The target was a bacterial magnesium transporter, or possibly one domain of it: MINFKQKELCNELFNQLHLKYPELKLTNITQSPENPEDIWVHINYPEDEDLQIEIGEFSSDLATDILLNYGYSIMVLPE

The starting binder was an antibody Fv, with each chain numbered sequentially and its residues prefixed H: or L: (target residues have no prefix): VH: QVQLVQSGAEVKKPGASVKVSCKASGYIFIARSMHWVRQAPGQGLEWMGYINLFNGYTKYNEKFRGKATMTSDTSASTAYMELSSLRSDDTAVYYCARKNRGDLAFGYWGQGTTVTVSS VL: DIVMTQSPSTLSASVGDRVTITCKASQDIWIFLAWYQQKPGKAPKLLISDATTLQSGVPSRFSGSGSGTEFTLTISSLQPDDFATYFCQQSRKIPYTFGQGTKLEIK

Predicted complex (target, then binder):
Amino acid sequence: MINFKQKELCNELFNQLHLKYPELKLTNITQSPENPEDIWVHINYPEDEDLQIEIGEFSSDLATDILLNYGYSIMVLPE
Amino acid sequence: QVQLVQSGAEVKKPGASVKVSCKASGYIFIARSMHWVRQAPGQGLEWMGYINLFNGYTKYNEKFRGKATMTSDTSASTAYMELSSLRSDDTAVYYCARKNRGDLAFGYWGQGTTVTVSS
Amino acid sequence: DIVMTQSPSTLSASVGDRVTITCKASQDIWIFLAWYQQKPGKAPKLLISDATTLQSGVPSRFSGSGSGTEFTLTISSLQPDDFATYFCQQSRKIPYTFGQGTKLEIK
Repeated sequence: MINFKQKELCNELFNQLHLKYPELKLTNITQSPENPEDIWVHINYPEDEDLQIEIGEFSSDLATDILLNYGYSIMVLPE
Repeated sequence: QVQLVQSGAEVKKPGASVKVSCKASGYIFIARSMHWVRQAPGQGLEWMGYINLFNGYTKYNEKFRGKATMTSDTSASTAYMELSSLRSDDTAVYYCARKNRGDLAFGYWGQGTTVTVSS
Repeated sequence: DIVMTQSPSTLSASVGDRVTITCKASQDIWIFLAWYQQKPGKAPKLLISDATTLQSGVPSRFSGSGSGTEFTLTISSLQPDDFATYFCQQSRKIPYTFGQGTKLEIK
């Protein structure tokens, strides 16, 4: 079960991404089937491969901040 | 206080290699990727690439693929960049740099490492 | 690659002057533009991120404006500490690229 703080952090992560990349769309927030404490944020990426890499790099920074500050594991996945 | 401290100046002959180090302190080393930027004498700045210190992924500017190799030692909080097959036009100051939290600009820079390649 | 073109290449000015440095991108980079100051023998110092966001510890006489392909760095009242070389840099698309620099000299 995804707790309130986890949902709040996932939404804040997406909002930061969306401020820089307005074309992004949040499609779902799910738990990892293998480890329920790992949260997956599903994002519809643009087709430009170089832009996908840059978005992935920025989202990795945001997720790492959450892990280090709160102990929550969040992974951003392309859909 | 975020600090990036680089290894000292190097003088090399053509054909040799050099490995520049960048030791990070004042933050958690894996929290951000480490970028490398060069500046040839009297020239502007050129982005060389990065290593993602959380997962080890590397991305190079195509100009430096095969020339530069970026690595890290997490236990030492140190990133490395190795230049191979040195030529005189590799003479430059090499900087490590880290992005700010929350944006895409380089807020933190090492002091620079001068690499001189002379015959 | 996205080419960043700065103008002027050299600017002579006096303390107290208002100076403007421009940066043009060869492609639309929206707001992914940073300004750096560099003094001889020193690493670049970040002044402005995201075209307009002043960095902590940077004097308020520095400001950035623009979006898309044209960007401006303005120093409203030039101080002695401001004589340096200034670079713009885009971070929209790899490889990241810098302008060629603007050297701000004392008149």

Nothing was measured in the laboratory, and all structures and effects on binding are a model's predictions.

## Variant 1: L:W30F and L:F32Y

The aromatic exchanges L:W30F and L:F32Y left computed binding about the same, and the starting design remained the parent, the best design so far. L:W30 had lain against L19, K20 and P22, whereas the smaller phenylalanine reached only L19. L:Y32 lost contact with Y21 but hydrogen-bonded to the K20 backbone, and H:L104 also met K20, so gains may have offset losses.

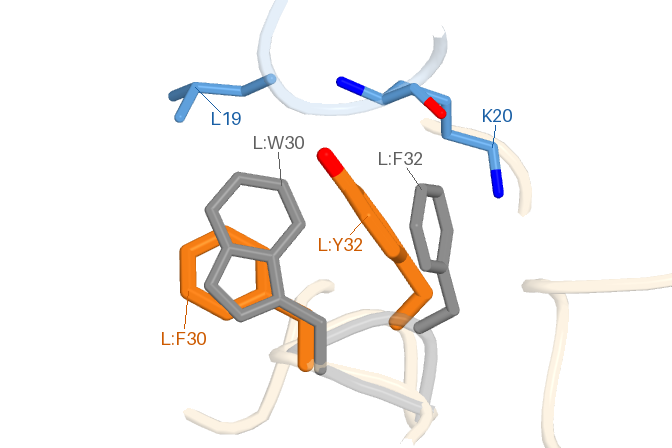
L:W30F and L:F32Y near L19 and K20, with the old binder overlaid on the new pose (old side chains gray, new ones orange, target residues blue). Here and below, any dashes link polar atoms that lie close in one sampled model; some don't hold up in repeat predictions, and the text doesn't count them.

## Variant 2: H:R32N and L:D50R

Combining H:R32N with L:D50R sent computed binding sharply down, and neither edit was kept. H:R32 had formed salt bridges with D61 and D65, and L:D50 with K20. The variant could not be placed reliably, plausibly because both sites lost their complementary charge.

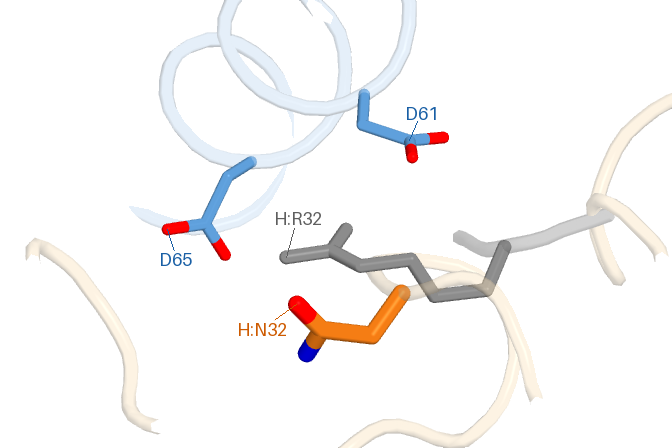
H:R32N with target residues D61 and D65.

## Variant 3: H:S33H

The single edit H:S33H was far inferior by the score and was dropped. The serine had hydrogen-bonded to E57 on a target helix. No dependable pose emerged with histidine, whose ring may have been too bulky to reproduce that bond.

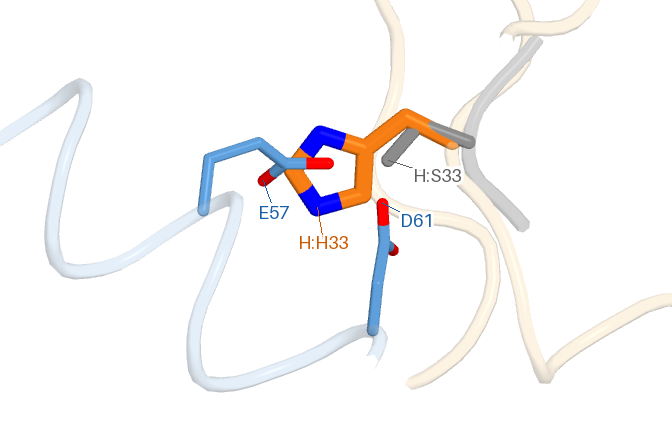
H:S33H overlaid on the parent's pose, beside E57 and D61.

## Variant 4: H:L53P and L:F32N

With H:L53P and L:F32N, the design outperformed the parent in silico and replaced it. Neither residue at H:53 touched the target consistently. L:F32 had rested on K20 and Y21, while asparagine only grazed K20. L:W30 also lost K20, but H:D103 gained a salt bridge to it and H:L104 settled against K20 and Y21. Removing the ring may have admitted CDR-H3, although neither edit was tested alone.

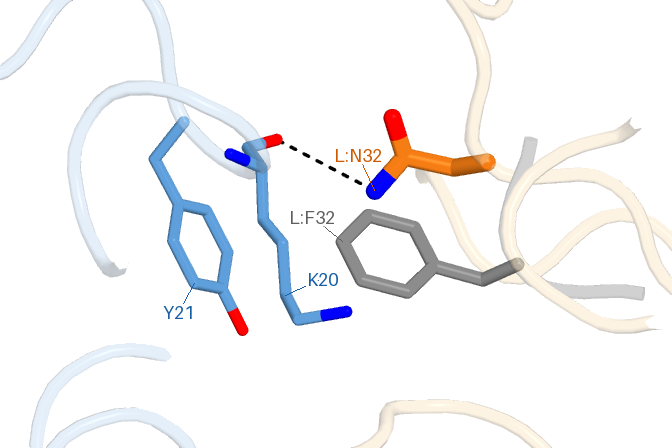
L:F32N with target residues K20 and Y21.

## Variant 5: H:Y50A and H:F54N

After H:Y50A and H:F54N, computed binding rose greatly, and both edits were carried forward. H:Y50 had touched and hydrogen-bonded to the target's D50; alanine made no lasting contact, nor did either residue at H:54. The binder shifted, bringing H:I28 against L68 and pairing H:K59 with E54. H:R32 traded its D61 salt bridge for one with D65, while some contacts with E57 disappeared. A less bulky CDR-H2 perhaps allowed a better fit overall.

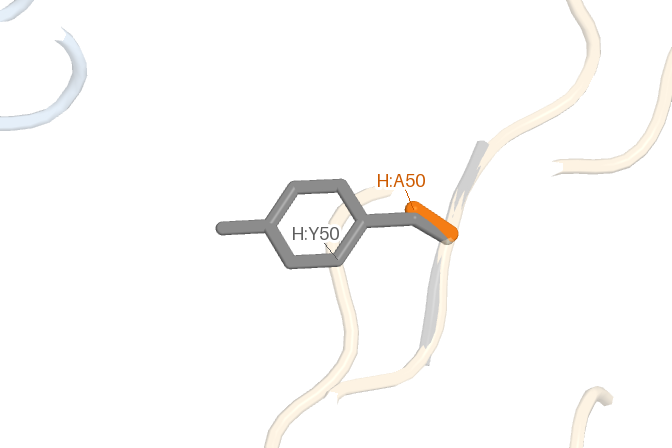
H:Y50A, with the old binder overlaid on the new pose and no target residue close enough to draw.

## Variant 6: H:L104F and L:I94K

The pair H:L104F and L:I94K underperformed heavily in silico and was rejected. Phenylalanine added Y21 to the leucine's contacts with K20 and F58, and lysine replaced a glancing contact with E54 by a salt bridge to the target's D50. However, the pose moved and, despite other new contacts, lost those with L68, D65 and E54 gained in variant 5. That may have outweighed the local gains.

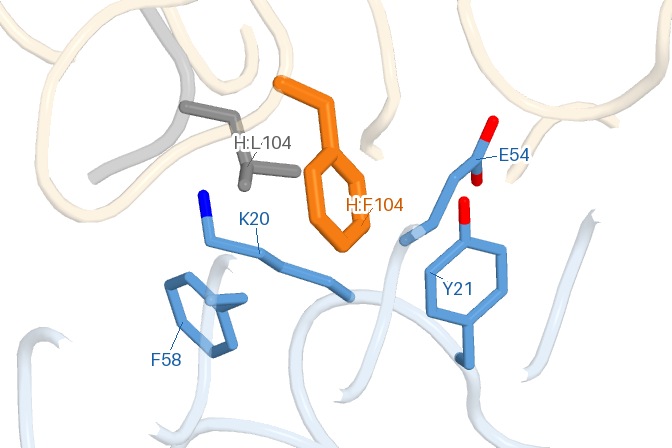
H:L104F among K20, Y21, E54 and F58.

## Variant 7: H:L104Q and L:Y96W

Introducing H:L104Q and L:Y96W gave a design much inferior by the score, so the parent stood. In a shifted pose, glutamine hydrogen-bonded to E54 instead of covering K20 and F58. Tryptophan lost the tyrosine's hydrogen bond and packing with E54. Either loss could have contributed.

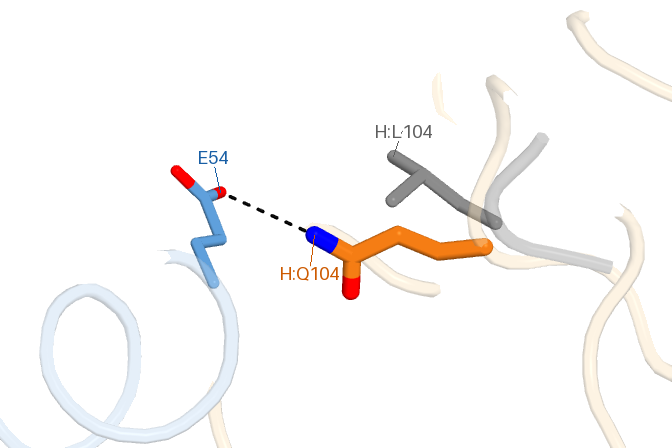
H:L104Q near E54, with the old binder overlaid on the new pose.

## Variant 8: H:S33Y and L:R92F

H:S33Y and L:R92F together lowered computed binding steeply and were discarded. Tyrosine leaned on E57 without the serine's hydrogen bond. Phenylalanine kept the arginine's contact with L51 and reached Y21, but gave up the salt bridge to E23. Salt bridges elsewhere were also rearranged. Aromatic packing seemed a poor substitute for polar bonds to these acidic residues.

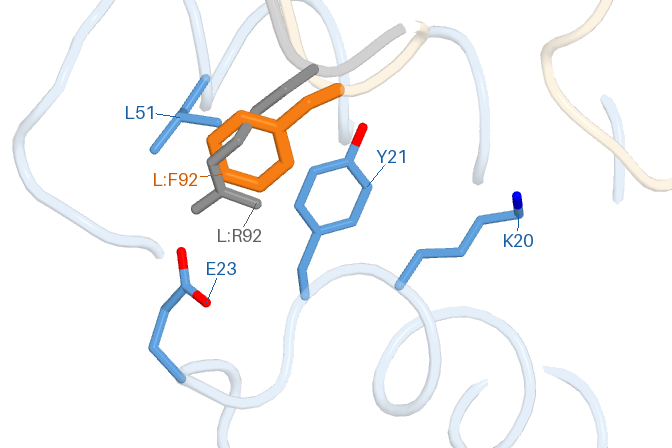
L:R92F among K20, Y21, E23 and L51.

## Variant 9: L:W30F and L:Y96F

The variant carrying L:W30F and L:Y96F fell far below the parent in silico and was set aside. Its pose was uncertain, but each edit removed a hydrogen-bond donor: the indole of L:W30 had bonded to the L19 backbone, and the hydroxyl of L:Y96 to E54. L:W30F had been tolerated in variant 1, although in a different background.

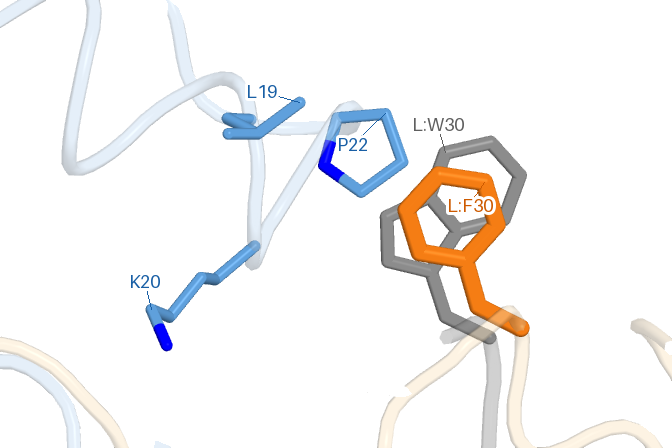
L:W30F with target residues L19, K20 and P22.

## Variant 10: H:L104E

H:L104E alone caused a large drop in computed binding and was not retained. Leucine had nestled against K20 and F58, and the glutamate variant had no reliable pose. A carboxylate was probably costly to bury beside F58 and near the acidic E54.

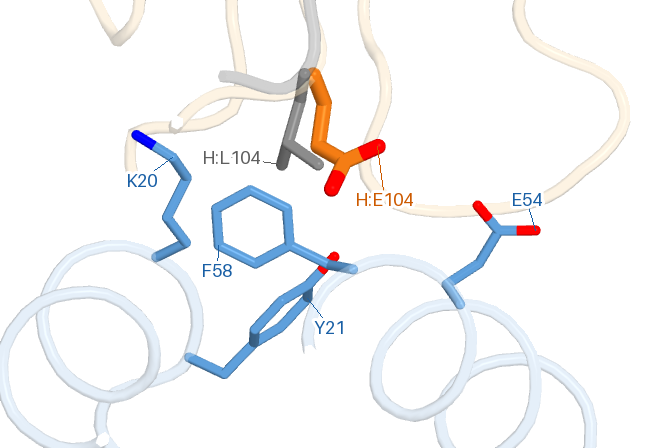
H:L104E overlaid on the parent's pose, with K20, Y21, E54 and F58.

## Variant 11: L:K93R

L:K93R was roughly level by the score, leaving the parent unchanged. Arginine formed a salt bridge with D48 just as lysine had, suggesting that either positive side chain could serve.

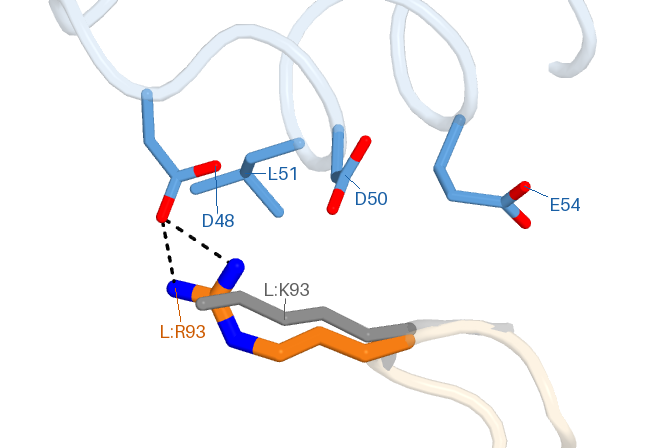
L:K93R near the target's D48, D50, L51 and E54.

## Variant 12: H:S33E and L:Y96T

With H:S33E and L:Y96T, the design underperformed severely in silico and went no further. The original residues had hydrogen-bonded to E57 and E54, respectively. No trustworthy pose was obtained, but glutamate would be expected to repel E57, and threonine may have been too short to reach E54.

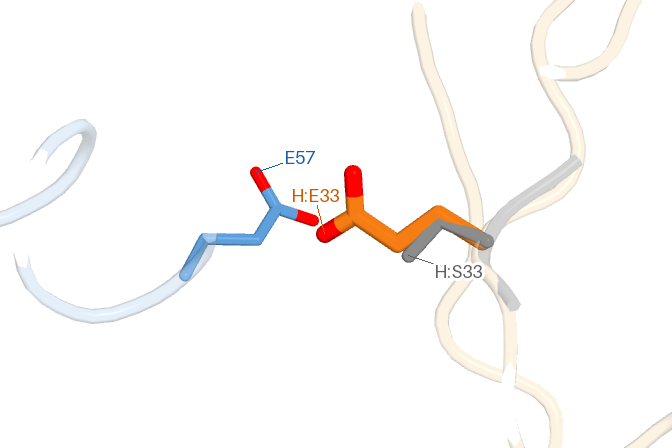
H:S33E overlaid on the parent's pose, beside E57.

## Variant 13: L:Y96K

L:Y96K was superior by the score and became the parent. A salt bridge to E54 replaced the tyrosine's hydrogen bond and packing. H:R32 regained D61 and H:H35 hydrogen-bonded to E57, although H:D103 lost its bridge to K20 and L:I31 its contact with L19. A long, positive side chain appeared to suit this acidic helix face.

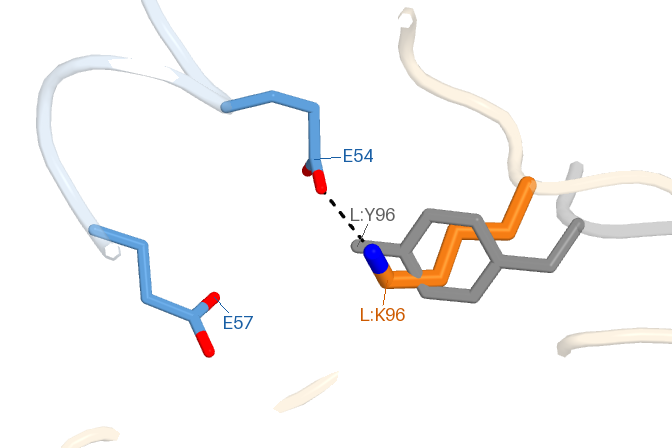
L:Y96K with target residues E54 and E57.

## Variant 14: L:N32S and L:K96L

When L:N32S and L:K96L were introduced, computed binding went far down, and the parent was kept. L:N32 had by now formed a hydrogen bond to the K20 backbone, which the shorter serine might miss, and leucine could not preserve the salt bridge to E54. The pose was too uncertain to confirm either explanation.

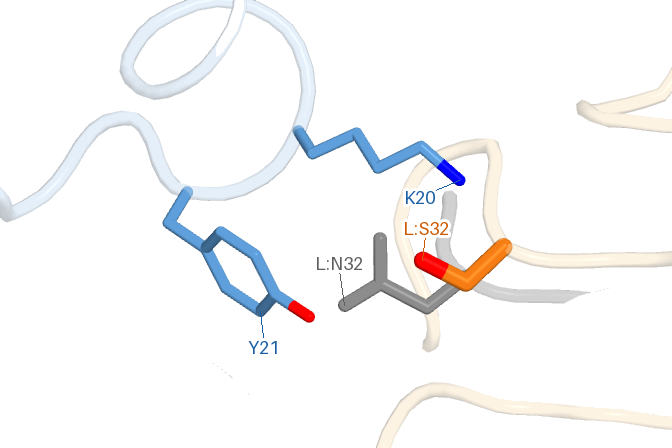
L:N32S with target residues K20 and Y21.

## Variant 15: L:D50Y and L:K93M

L:D50Y with L:K93M proved greatly inferior by the score and was not adopted. Tyrosine still lay against K20, and methionine against the target's D48, D50 and L51, but the salt bridges to K20 and D48 were gone. Some heavy-chain contacts also lapsed, including the bridge from H:K59 to E54. Packing without charge was apparently insufficient.

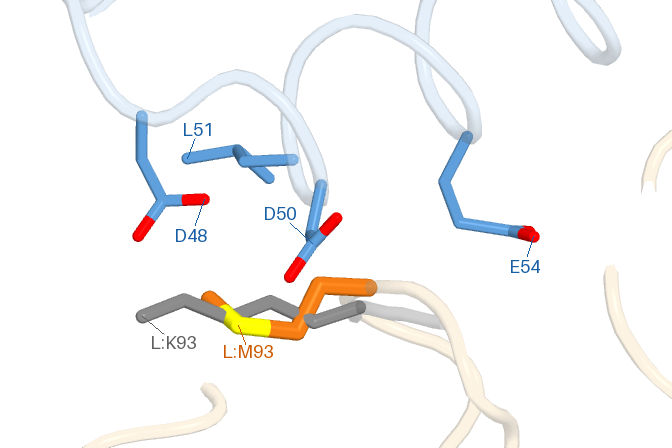
L:K93M near the target's D48, D50, L51 and E54.

## What the predictions favored

Variant 13 ranked highest and far outperformed the start in silico. It carried H:Y50A, H:L53P, H:F54N, L:F32N and L:Y96K: VH: QVQLVQSGAEVKKPGASVKVSCKASGYIFIARSMHWVRQAPGQGLEWMGAINPNNGYTKYNEKFRGKATMTSDTSASTAYMELSSLRSDDTAVYYCARKNRGDLAFGYWGQGTTVTVSS VL: DIVMTQSPSTLSASVGDRVTITCKASQDIWINLAWYQQKPGKAPKLLISDATTLQSGVPSRFSGSGSGTEFTLTISSLQPDDFATYFCQQSRKIPKTFGQGTKLEIK

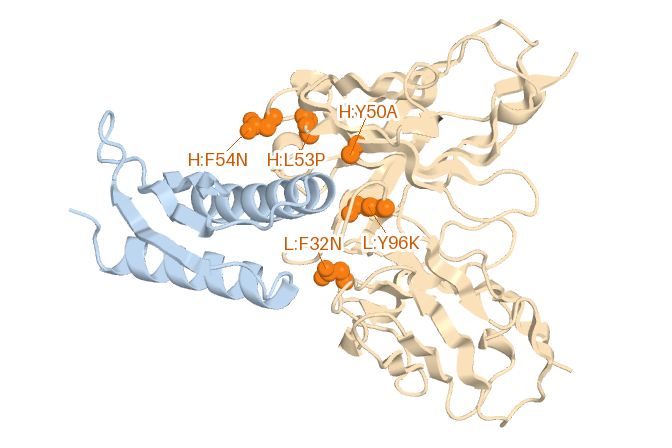
The final complex, with the target pale blue, the binder pale orange and side chains that differ from the start as orange spheres.

The predictions favored positive side chains facing the target's acidic surface. H:R32, H:K59, H:K99, H:R101 and L:K96 together engaged the helical residues E54, E57, D61 and D65. In the target's loops, E23 paired with L:R92, and D48 accepted lysine or arginine at L:93. The patch around K20 called for mixed chemistry: leucine at H:104 against K20, Y21 and F58, an acid at L:50, and backbone hydrogen bonds from L:W30 and L:N32. H:I28 and L:I94 added nonpolar packing.

The better-ranked designs also kept a small serine at H:33 and shed the aromatic rings at H:50, H:54 and L:32, although these removals were only tested within paired edits. The predictions disfavored bulk or negative charge at H:33, replacement of H:L104 and the exchange of salt-bridging residues for neutral ones. Of these, only H:S33H and H:L104E were isolated as single edits.